User: My target is a thiol-disulfide isomerase or thioredoxin from Pseudomonadales: MLNIWATWCLPCREEMPTLDSLQAQLGGEQFEVVALSVDHAGISVVEKFYRKTGIQHLRQYIDPSTLATSTLGIEGVPTTLLIDHNGREIGRLVGAAEWDSPAMMDLMTRAIDGIRN

My starting antibody Fv is: VH: QVQLVQSGAEVKKPGSSVKVSCKASGGIIEFLLISWVRQAPGQGLEWMGWIMADNGKTNYAQKFQGRVIITADESSNTAYMELNSLKSEDTAVYYCAKIRHLYRLGDGKPHDMYMAIWGQGTMVTVSS VL: DIVLTQTPLSLPVSLGDQASISCRSSQSLLQSNGNNALHWYLQKPGQSPKLLIYKASNRASGVPDRFSGSGSGTDFTLKISRVEAEDLGVYFCSQMSYDQPSTFGAGTKLELK

Computed backbone of the complex, before any changes:
Amino acid sequence: MLNIWATWCLPCREEMPTLDSLQAQLGGEQFEVVALSVDHAGISVVEKFYRKTGIQHLRQYIDPSTLATSTLGIEGVPTTLLIDHNGREIGRLVGAAEWDSPAMMDLMTRAIDGIRN
Amino acid sequence: QVQLVQSGAEVKKPGSSVKVSCKASGGIIEFLLISWVRQAPGQGLEWMGWIMADNGKTNYAQKFQGRVIITADESSNTAYMELNSLKSEDTAVYYCAKIRHLYRLGDGKPHDMYMAIWGQGTMVTVSS
Amino acid sequence: DIVLTQTPLSLPVSLGDQASISCRSSQSLLQSNGNNALHWYLQKPGQSPKLLIYKASNRASGVPDRFSGSGSGTDFTLKISRVEAEDLGVYFCSQMSYDQPSTFGAGTKLELK
């Protein structure tokens, strides 16, 4: 799962704890939540946000060049993509979500099971 | 899921001020974009302004510029709307609402904005 | 400011009727990303307004599929395929963007004949 966000993005900040929870519950060799920041100010602002909000399970990723967002056709944040083991986009959600909800957990579990096949 | 709970009804005299509160429940006020809208009895909806609660940036409708002050307080998890120099035509129900939005990557500004979650409303009556 | 003109202002109906409400904007609401900045709210008697349709055609969560929104640019329509008693109230169209004051239409009261 690839989440495109920024530390200055209010709905991104609102959903980040639910992404951390999703990573804690489903993260492993088959599944990772990649929260990719587009902050121009560098990795230090991401580190400060993680510390302030208590993010424990998400790794810190940054792409200040915005090359990934241009290549993927992303116009706004937050935007989340579901990507398979071959790097193919198999789903996209524009806007914030409650990523650790029962419905979302079930959807992600089914997607993981589909990768194993 | 965020819920917005507003303060109770108020009766005010002309020339006074009113301060209506809007408390966030199940969310953090600093992560929200809060709008204020009023409705006079039997009338339509009228947008007053919004606040970005994290930095205190506001935008007011021109009609209310100079009379309205919208604020947010992190310690109480509450947004406020203060309307000064009250007149009888300010008698209305005042609503707060959470604006759902995205940020456009090209300019870092909110877009795709709409009022997704509304408070219950606060009746303000201005009479002598 | 952007003026939204709703027609009709009052819409008397019988239960089971189809209803149609128009909203016309003084300026185009079509954004560069292809989304229209036009939204519909329903206010039932004694209640707060609630989001019904966002970005011209998207139903909010929990909104029945008998509600549909259409239109682009300056002309927008809200349709109810079969009016139920719970649909009675006042319908407002609204526009909102970062760089413009938000505005509402005058409202359309959907009421029983």
């Amino acid at each position: 799962m690839l989440n495109i966000w920024a530390t200055w993005c209010l709905p991104c900040r609102e959903e980040m704890p639910t992404l951390d929870s999703l990573q804690a519950q489903l993260g492993g060799e088959q599944f990772e939540v990649v929260a990719l920041s587009v902050d121009h100010a560098g990795i230090s602002v991401v580190e400060k946000f993680y510390r302030k909000t208590g993010i424990q399970h998400l790794r810190q990723y940054i792409d200040p060049s915005t090359l990934a967002t241009s290549t993927l056709g992303i116009e706004g944040v937050p935007t989340t993509l579901l990507i398979d083991h071959n790097g193919r986009e198999i789903g996209r959600l524009v806007g914030a979500a409650e990523w650790d909800s029962p419905a979302m957990m079930d959807l992600m579990t089914r997607a993981i099971d589909g990768i194993r096949n | 899921q965020v819920q917005l709970v507003q303060s109770g009804a108020e009766v005010k005299k002309p020339g006074s001020s009113v301060k209506v509160s809007c408390k966030a429940s199940g969310g953090i006020i600093e992560f929200l974009l809060i709008s204020w809208v009023r409705q006079a009895p039997g009338q339509g909806l009228e947008w007053m302004g919004w606040i970005m609660a994290d930095n205190g940036k506001t935008n007011y409708a021109q009609k209310f510029q100079g009379r309205v002050i919208i604020t947010a307080d992190e310690s109480s998890n509450t947004a406020y709307m203060e309307l000064n120099s009250l007149k009888s035509e300010d008698t209305a129900v005042y609503y707060c609402a959470k604006i759902r939005h995205l940020y456009r990557l090209g300019d870092g500004k909110p877009h795709d904005m709409y009022m997704a979650i509304w408070g219950q409303g606060t009746m303000v009556t201005v009479s002598s | 400011d952007i003026v939204l003109t709703q027609t009709p202002l009052s819409l008397p109906v019988s239960l089971g009727d189809q209803a149609s409400i128009s909203c016309r904007s003084s300026q185009s609401l079509l954004q560069s990303n292809g989304n229209n900045a036009l939204h519909w709210y329903l206010q039932k008697p004694g209640q707060s307004p609630k989001l019904l349709i966002y970005k011209a055609s998207n139903r909010a969560s929990g909104v029945p599929d008998r509600f549909s929104g259409s239109g682009s640019g300056t002309d927008f329509t809200l349709k109810i395929s079969r009016v139920e008693a719970e649909d009675l109230g006042v319908y407002f169209c609204s526009q909102m963007s970062y760089d413009q004051p938000s505005t509402f239409g005058a409202g359309t009261k959907l009421e029983l004949k």

Where do they meet?

Reply: VH CDR-H3 lies against target Trp8 to Pro11 and the target loop from Ile74 to Val77. CDR-H1 and CDR-H2 meet the target helix bearing Leu10, Arg13 and Glu14. Numbering is sequential along each chain, not by an antibody scheme. Every structure and outcome here is a computed prediction rather than a measurement.

User: VH Lys98 forms a salt bridge with target Glu14. Should I expect lysine 98 to glutamine to boost binding?

Reply: No, expect a steep decline. The variant has no reliable placement on the target. Glutamine is polar but uncharged, so the lost charge pairing is the probable cause. The parent, meaning the best design so far, stays.

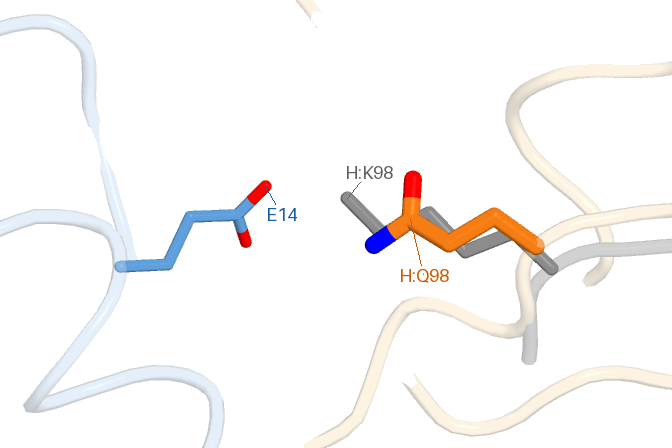
VH lysine 98 to glutamine beside target Glu14, with the old side chain gray, the new one orange and the target blue. Here and below, any dashes link polar atoms that lie close in one sampled model; some don't hold up in repeat predictions, and the text doesn't count them.

User: VH Arg100 grazes target Val94, Gly95 and Ala96. Should arginine 100 to serine go into the affinity-maturation round?

Reply: It is optional; predicted binding seems unaffected. Serine makes no lasting contact, which suggests those glancing touches contribute little. The parent keeps arginine.

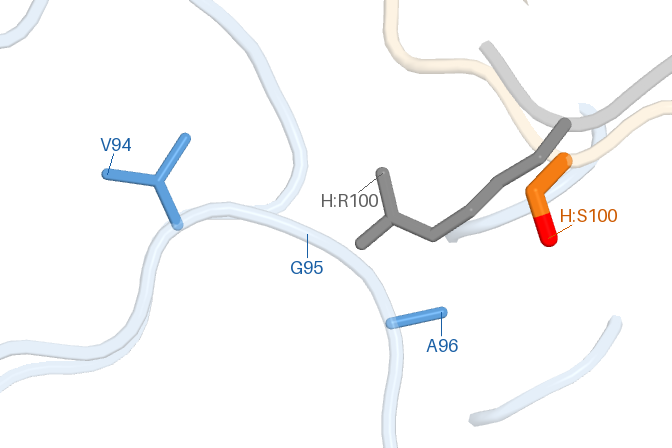
VH arginine 100 to serine, with target Val94, Gly95 and Ala96.

User: VH Asp54 rests on target Leu10 and pairs with target Arg13. VH Leu105 nestles against target Thr69 and Ile74 to Val77, with a backbone hydrogen bond to Glu75. What's the likely effect of aspartate 54 to glutamate plus leucine 105 to glutamine?

Reply: Likely a large loss in binding, so neither is kept. No dependable bound arrangement emerges. The longer acid may misalign the salt bridge, and a polar amide may fit poorly where leucine sits, but this round cannot separate the two.

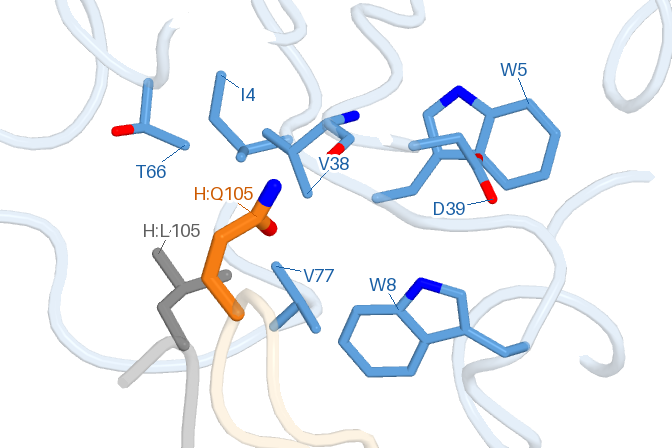
VH leucine 105 to glutamine, overlaid on the parent's pose, with target residues including Trp8, Val38 and Val77.

User: VH Leu32, in CDR-H1, brushes target Leu10 and Glu14. Is leucine 32 to phenylalanine likely to be harmful to binding?

Reply: Yes, likely harmful, and leucine stays. The ring does settle against target Glu14, so the contacts alone don't explain the loss. Perhaps its bulk disturbs the surroundings of that acid, which VH Lys98 also uses.

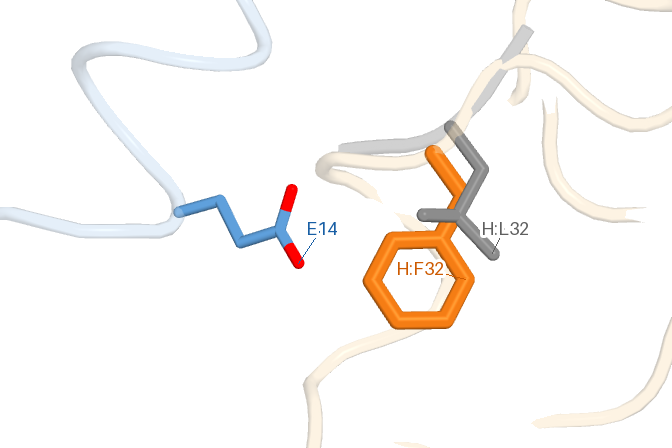
VH leucine 32 to phenylalanine, with target Glu14.

User: Back to VH Asp54 in CDR-H2, with its contacts to target Leu10 and Arg13. Is the aspartate 54 to isoleucine variant predicted to strengthen or weaken binding?

Reply: It is predicted to weaken it greatly, so the parent stands. The antibody has no convincing position on the target. Isoleucine could suit target Leu10 but cannot pair with Arg13, which suggests the salt bridge matters more than added hydrophobic surface.

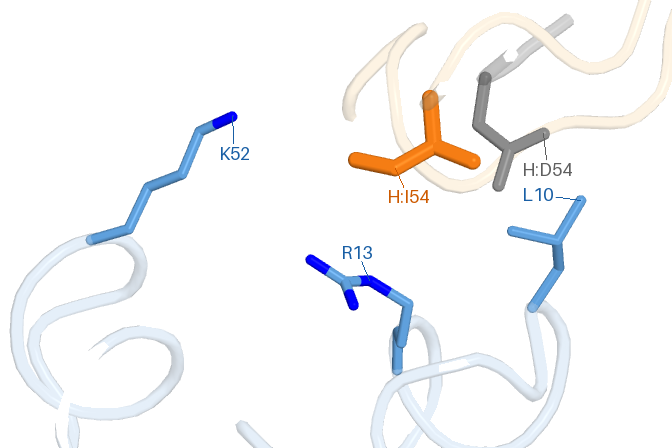
VH aspartate 54 to isoleucine, with target Leu10, Arg13 and Lys52.

User: VH Tyr103 covers target Trp8, Cys9, Leu10 and Pro11, and its backbone hydrogen-bonds to that of target Val77. Should I expect tyrosine 103 to leucine to boost binding?

Reply: No, expect a decline; tyrosine stays. The variant's placement is too uncertain to read contacts from. Leucine is hydrophobic, but probably cannot cover this stretch as a broad, flat ring does.

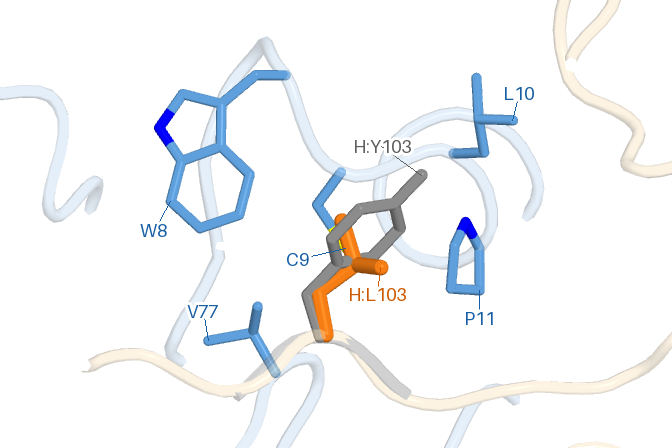
VH tyrosine 103 to leucine, with target Trp8 to Pro11 and Val77.

User: VH Ile28, in CDR-H1, has no consistent target contact. Should isoleucine 28 to arginine go into the affinity-maturation round?

Reply: Yes; it seems to boost predicted binding, and this variant becomes the parent. Arginine only skims target Thr53, too little to explain the gain. Replacing a hydrophobic side chain with a polar one at the rim may be what helps.

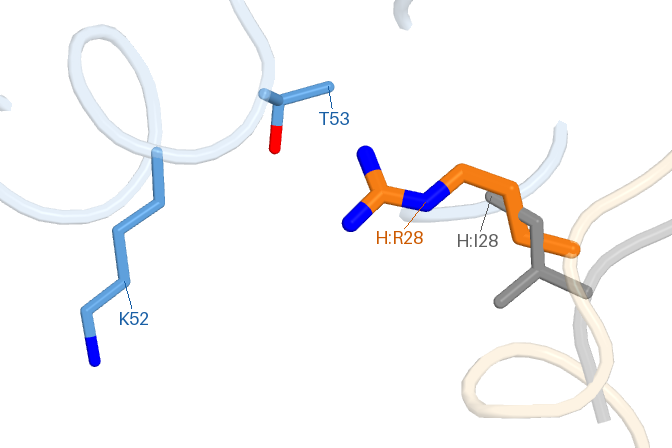
VH isoleucine 28 to arginine, with target Lys52 and Thr53.

User: In CDR-H3, VH Arg104 lightly touches target Glu75 and Gly76, and VH Gly108 just reaches target Trp8. What's the likely effect of arginine 104 to serine with glycine 108 to arginine?

Reply: Likely a gain in binding, and both edits join the parent. VH Ser104 grazes target Trp8, Glu75 and Gly76, while VH Arg108 lies against target Trp8 and hydrogen-bonds to target His40. Arginine's flat, charged end suits an aromatic ring, which may contribute, but neither edit is tested alone.

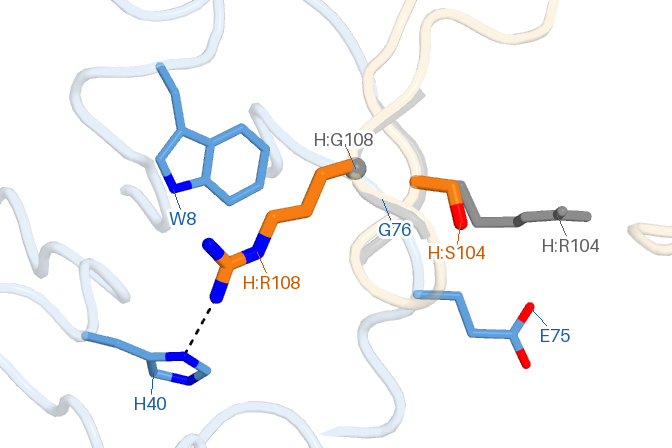
VH arginine 104 to serine and glycine 108 to arginine, with target Trp8, His40, Glu75 and Gly76.

User: In this parent, VH Arg100 hydrogen-bonds to the backbone of target Ala96. Is arginine 100 to lysine likely to be harmful to binding?

Reply: No, likely neutral, and the parent is unchanged. Lysine merely brushes target Ala96, without the hydrogen bond. Together with the serine result, that suggests little depends on this side chain.

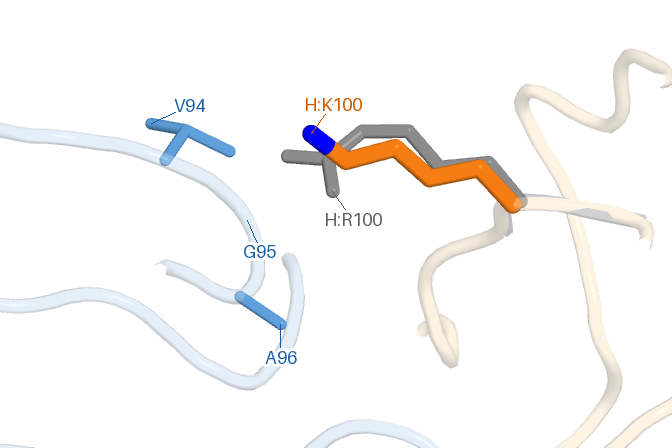
VH arginine 100 to lysine, with target Val94, Gly95 and Ala96.

User: VH Leu102 sits on target Val94, and VH Ser104 skims target Trp8, Glu75 and Gly76. Is leucine 102 to tryptophan plus serine 104 to tyrosine predicted to strengthen or weaken binding?

Reply: Neither; predicted binding stays about the same, and the pair is left out. VH Trp102 spreads over target Glu75 to Val77 as well as Val94, and VH Tyr104 meets target Glu75. VH Leu105 gains contact with target Gly76, but VH Tyr103 loses its packing against target Leu10. The larger rings may be redistributing contact without improving the fit.

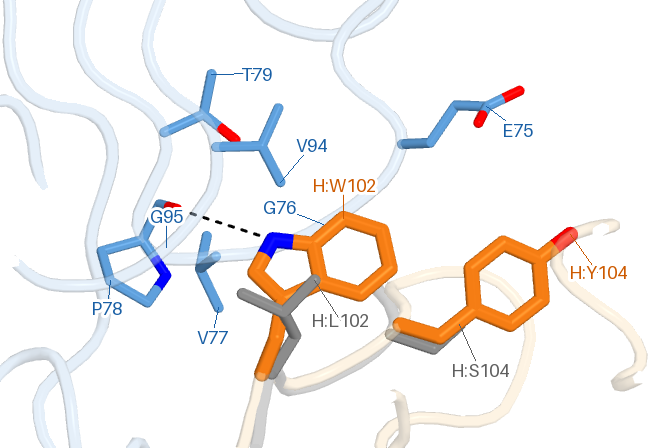
VH leucine 102 to tryptophan and serine 104 to tyrosine, with target residues including Glu75 to Val77 and Val94.

User: VH His111, in CDR-H3, makes no stable contact with the target. Should I expect histidine 111 to tyrosine to boost binding?

Reply: Yes, a boost is likely, and the edit is carried forward. Tyrosine lies against target Gly76. Glycine leaves the backbone accessible, so the ring plausibly finds a flat surface there and extends the hold on this loop.

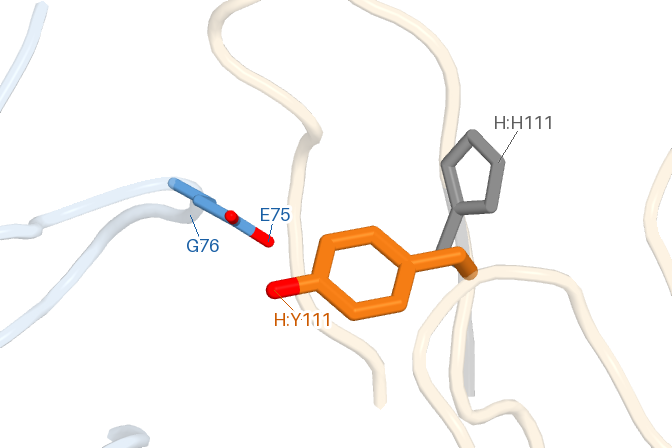
VH histidine 111 to tyrosine, with target Glu75 and Gly76.

User: VH Arg100 still bonds to target Ala96. VH Leu105 now contacts target Trp8, Thr69, Ile74, Glu75 and Val77. Should arginine 100 to serine with leucine 105 to serine go into the affinity-maturation round?

Reply: No; the pair seems to undermine predicted binding severely and is dropped. VH Ser100 has no lasting contact, and VH Ser105 retains only the backbone hydrogen bond to target Glu75. Losing leucine's packing is the likelier cause, since VH Ser100 alone looks neutral, although in an earlier parent.

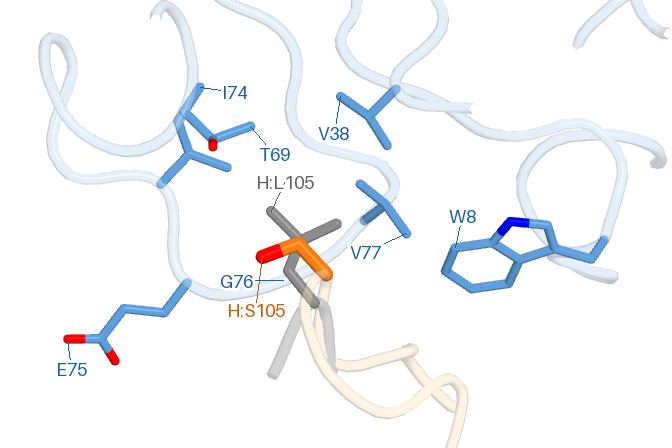
VH leucine 105 to serine, with target residues including Trp8, Thr69 and Ile74 to Val77.

User: VH Arg108 leans on target Trp8. What's the likely effect of arginine 108 to histidine?

Reply: Likely no real change, so arginine remains. Histidine rests on the same tryptophan, suggesting that either flat group serves and a firm positive charge is unnecessary.

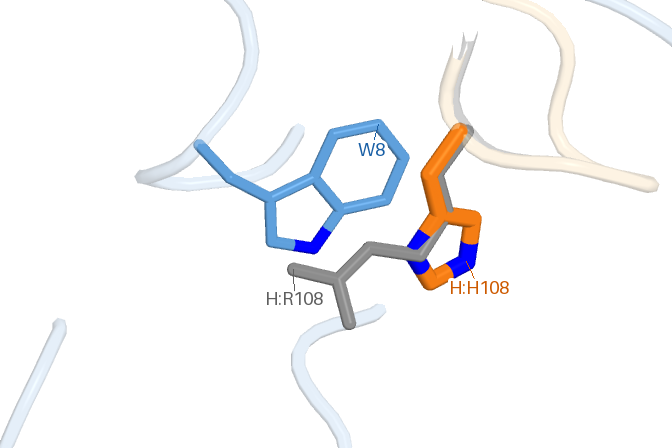
VH arginine 108 to histidine, with target Trp8.

User: VH Arg28 now grazes target Lys52 and Thr53. Is arginine 28 to threonine likely to be harmful to binding?

Reply: No, likely neutral, and the parent stands. Threonine has no consistent contact. Nearby, VH Glu30 gains salt bridges to target Arg13 and Lys52, while VH Leu32 loses its packing against target Glu14. These shifts may offset each other, and the earlier gain may owe more to removing isoleucine than to adding arginine.

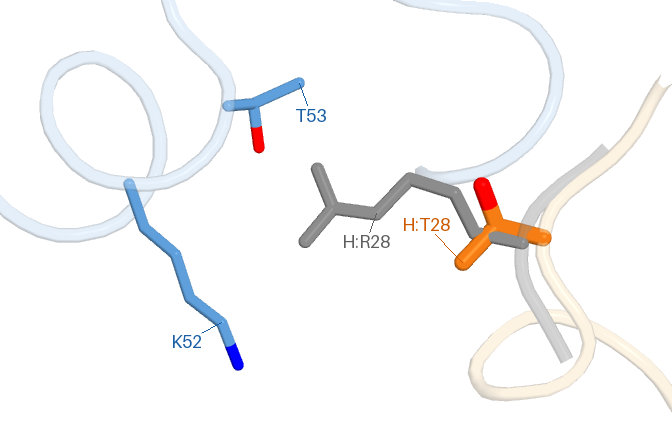
VH arginine 28 to threonine, with target Lys52 and Thr53.

User: VH Ser104 still brushes target Trp8, Glu75 and Gly76. Is the serine 104 to histidine variant predicted to strengthen or weaken binding?

Reply: Neither; predicted binding stays about the same, and serine is retained. Histidine makes the same light contacts, though VH Leu105 no longer packs against target Trp8. This position seems tolerant, probably because its side chain is only loosely engaged.

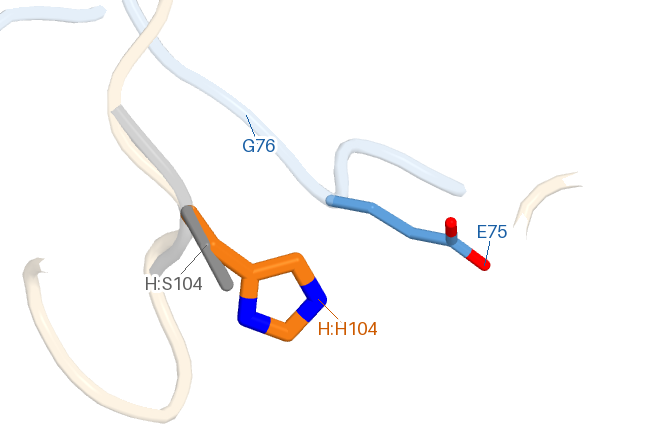
VH serine 104 to histidine, with target Glu75 and Gly76.

User: The parent's VH Leu105 sits among target Trp8, Thr69, Ile74, Glu75 and Val77. Should I expect leucine 105 to tyrosine to boost binding?

Reply: No, expect a sharp decline; leucine stays. Tyrosine keeps the backbone bond to target Glu75 and packs against target Val38 and Thr69, giving up leucine's other packing. The ring probably cannot fit this largely hydrophobic pocket. With the serine and glutamine variants, that points to a need for both leucine's shape and its nonpolar character.

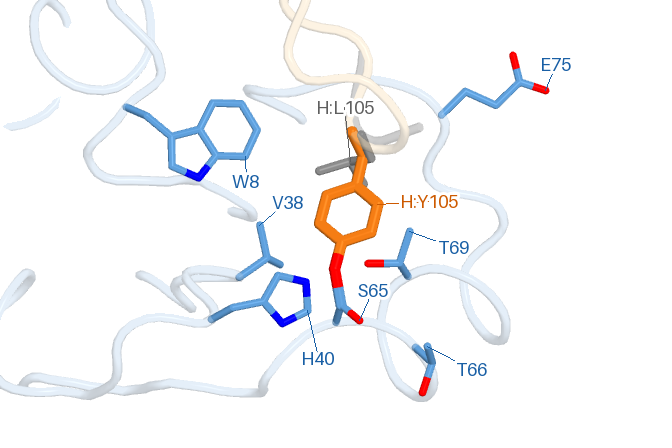
VH leucine 105 to tyrosine, with target residues including Trp8, Val38, Thr69 and Glu75.

User: Which design comes out best overall?

Reply: It carries VH isoleucine 28 to arginine, arginine 104 to serine, glycine 108 to arginine and histidine 111 to tyrosine, with VL unchanged. It is predicted to bind far better than the start, through a confidently modelled interface.

Its sequence is: VH: QVQLVQSGAEVKKPGSSVKVSCKASGGRIEFLLISWVRQAPGQGLEWMGWIMADNGKTNYAQKFQGRVIITADESSNTAYMELNSLKSEDTAVYYCAKIRHLYSLGDRKPYDMYMAIWGQGTMVTVSS VL: DIVLTQTPLSLPVSLGDQASISCRSSQSLLQSNGNNALHWYLQKPGQSPKLLIYKASNRASGVPDRFSGSGSGTDFTLKISRVEAEDLGVYFCSQMSYDQPSTFGAGTKLELK

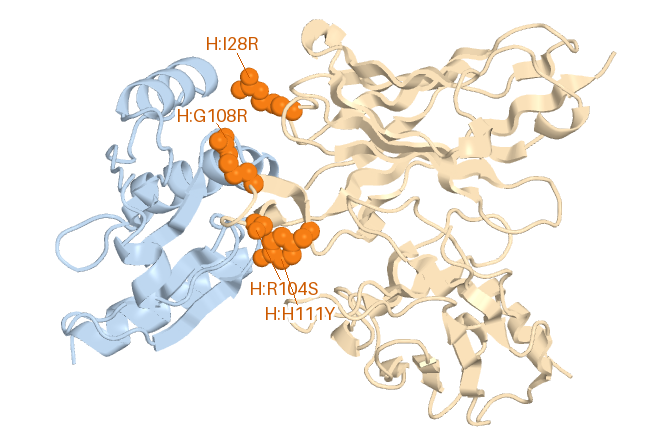
The whole final complex, with the target pale blue, the binder pale orange and side chains that differ from the start as orange spheres.

User: What does this target want from a binder?

Reply: The predictions favor a core of VH Leu105 in the pocket by target Ile74 and Val77, and the aromatic VH Tyr103 across target Trp8 to Pro11, both backbone-bonded to the target loop. They also favor complementary charges on the helix: VH Lys98 for target Glu14, and VH Asp54 for target Arg13.

Predicted gains lie around that core: tyrosine at VH 111 against target Gly76, a polar residue at VH 28, and arginine or histidine at VH 108 against target Trp8, in company with VH Ser104. VH 100 and 104 tolerate some variety.

The predictions argue against removing either charge pair, swapping VH Tyr103 for leucine, enlarging VH Leu32 to phenylalanine, or making VH Leu105 small, polar or aromatic.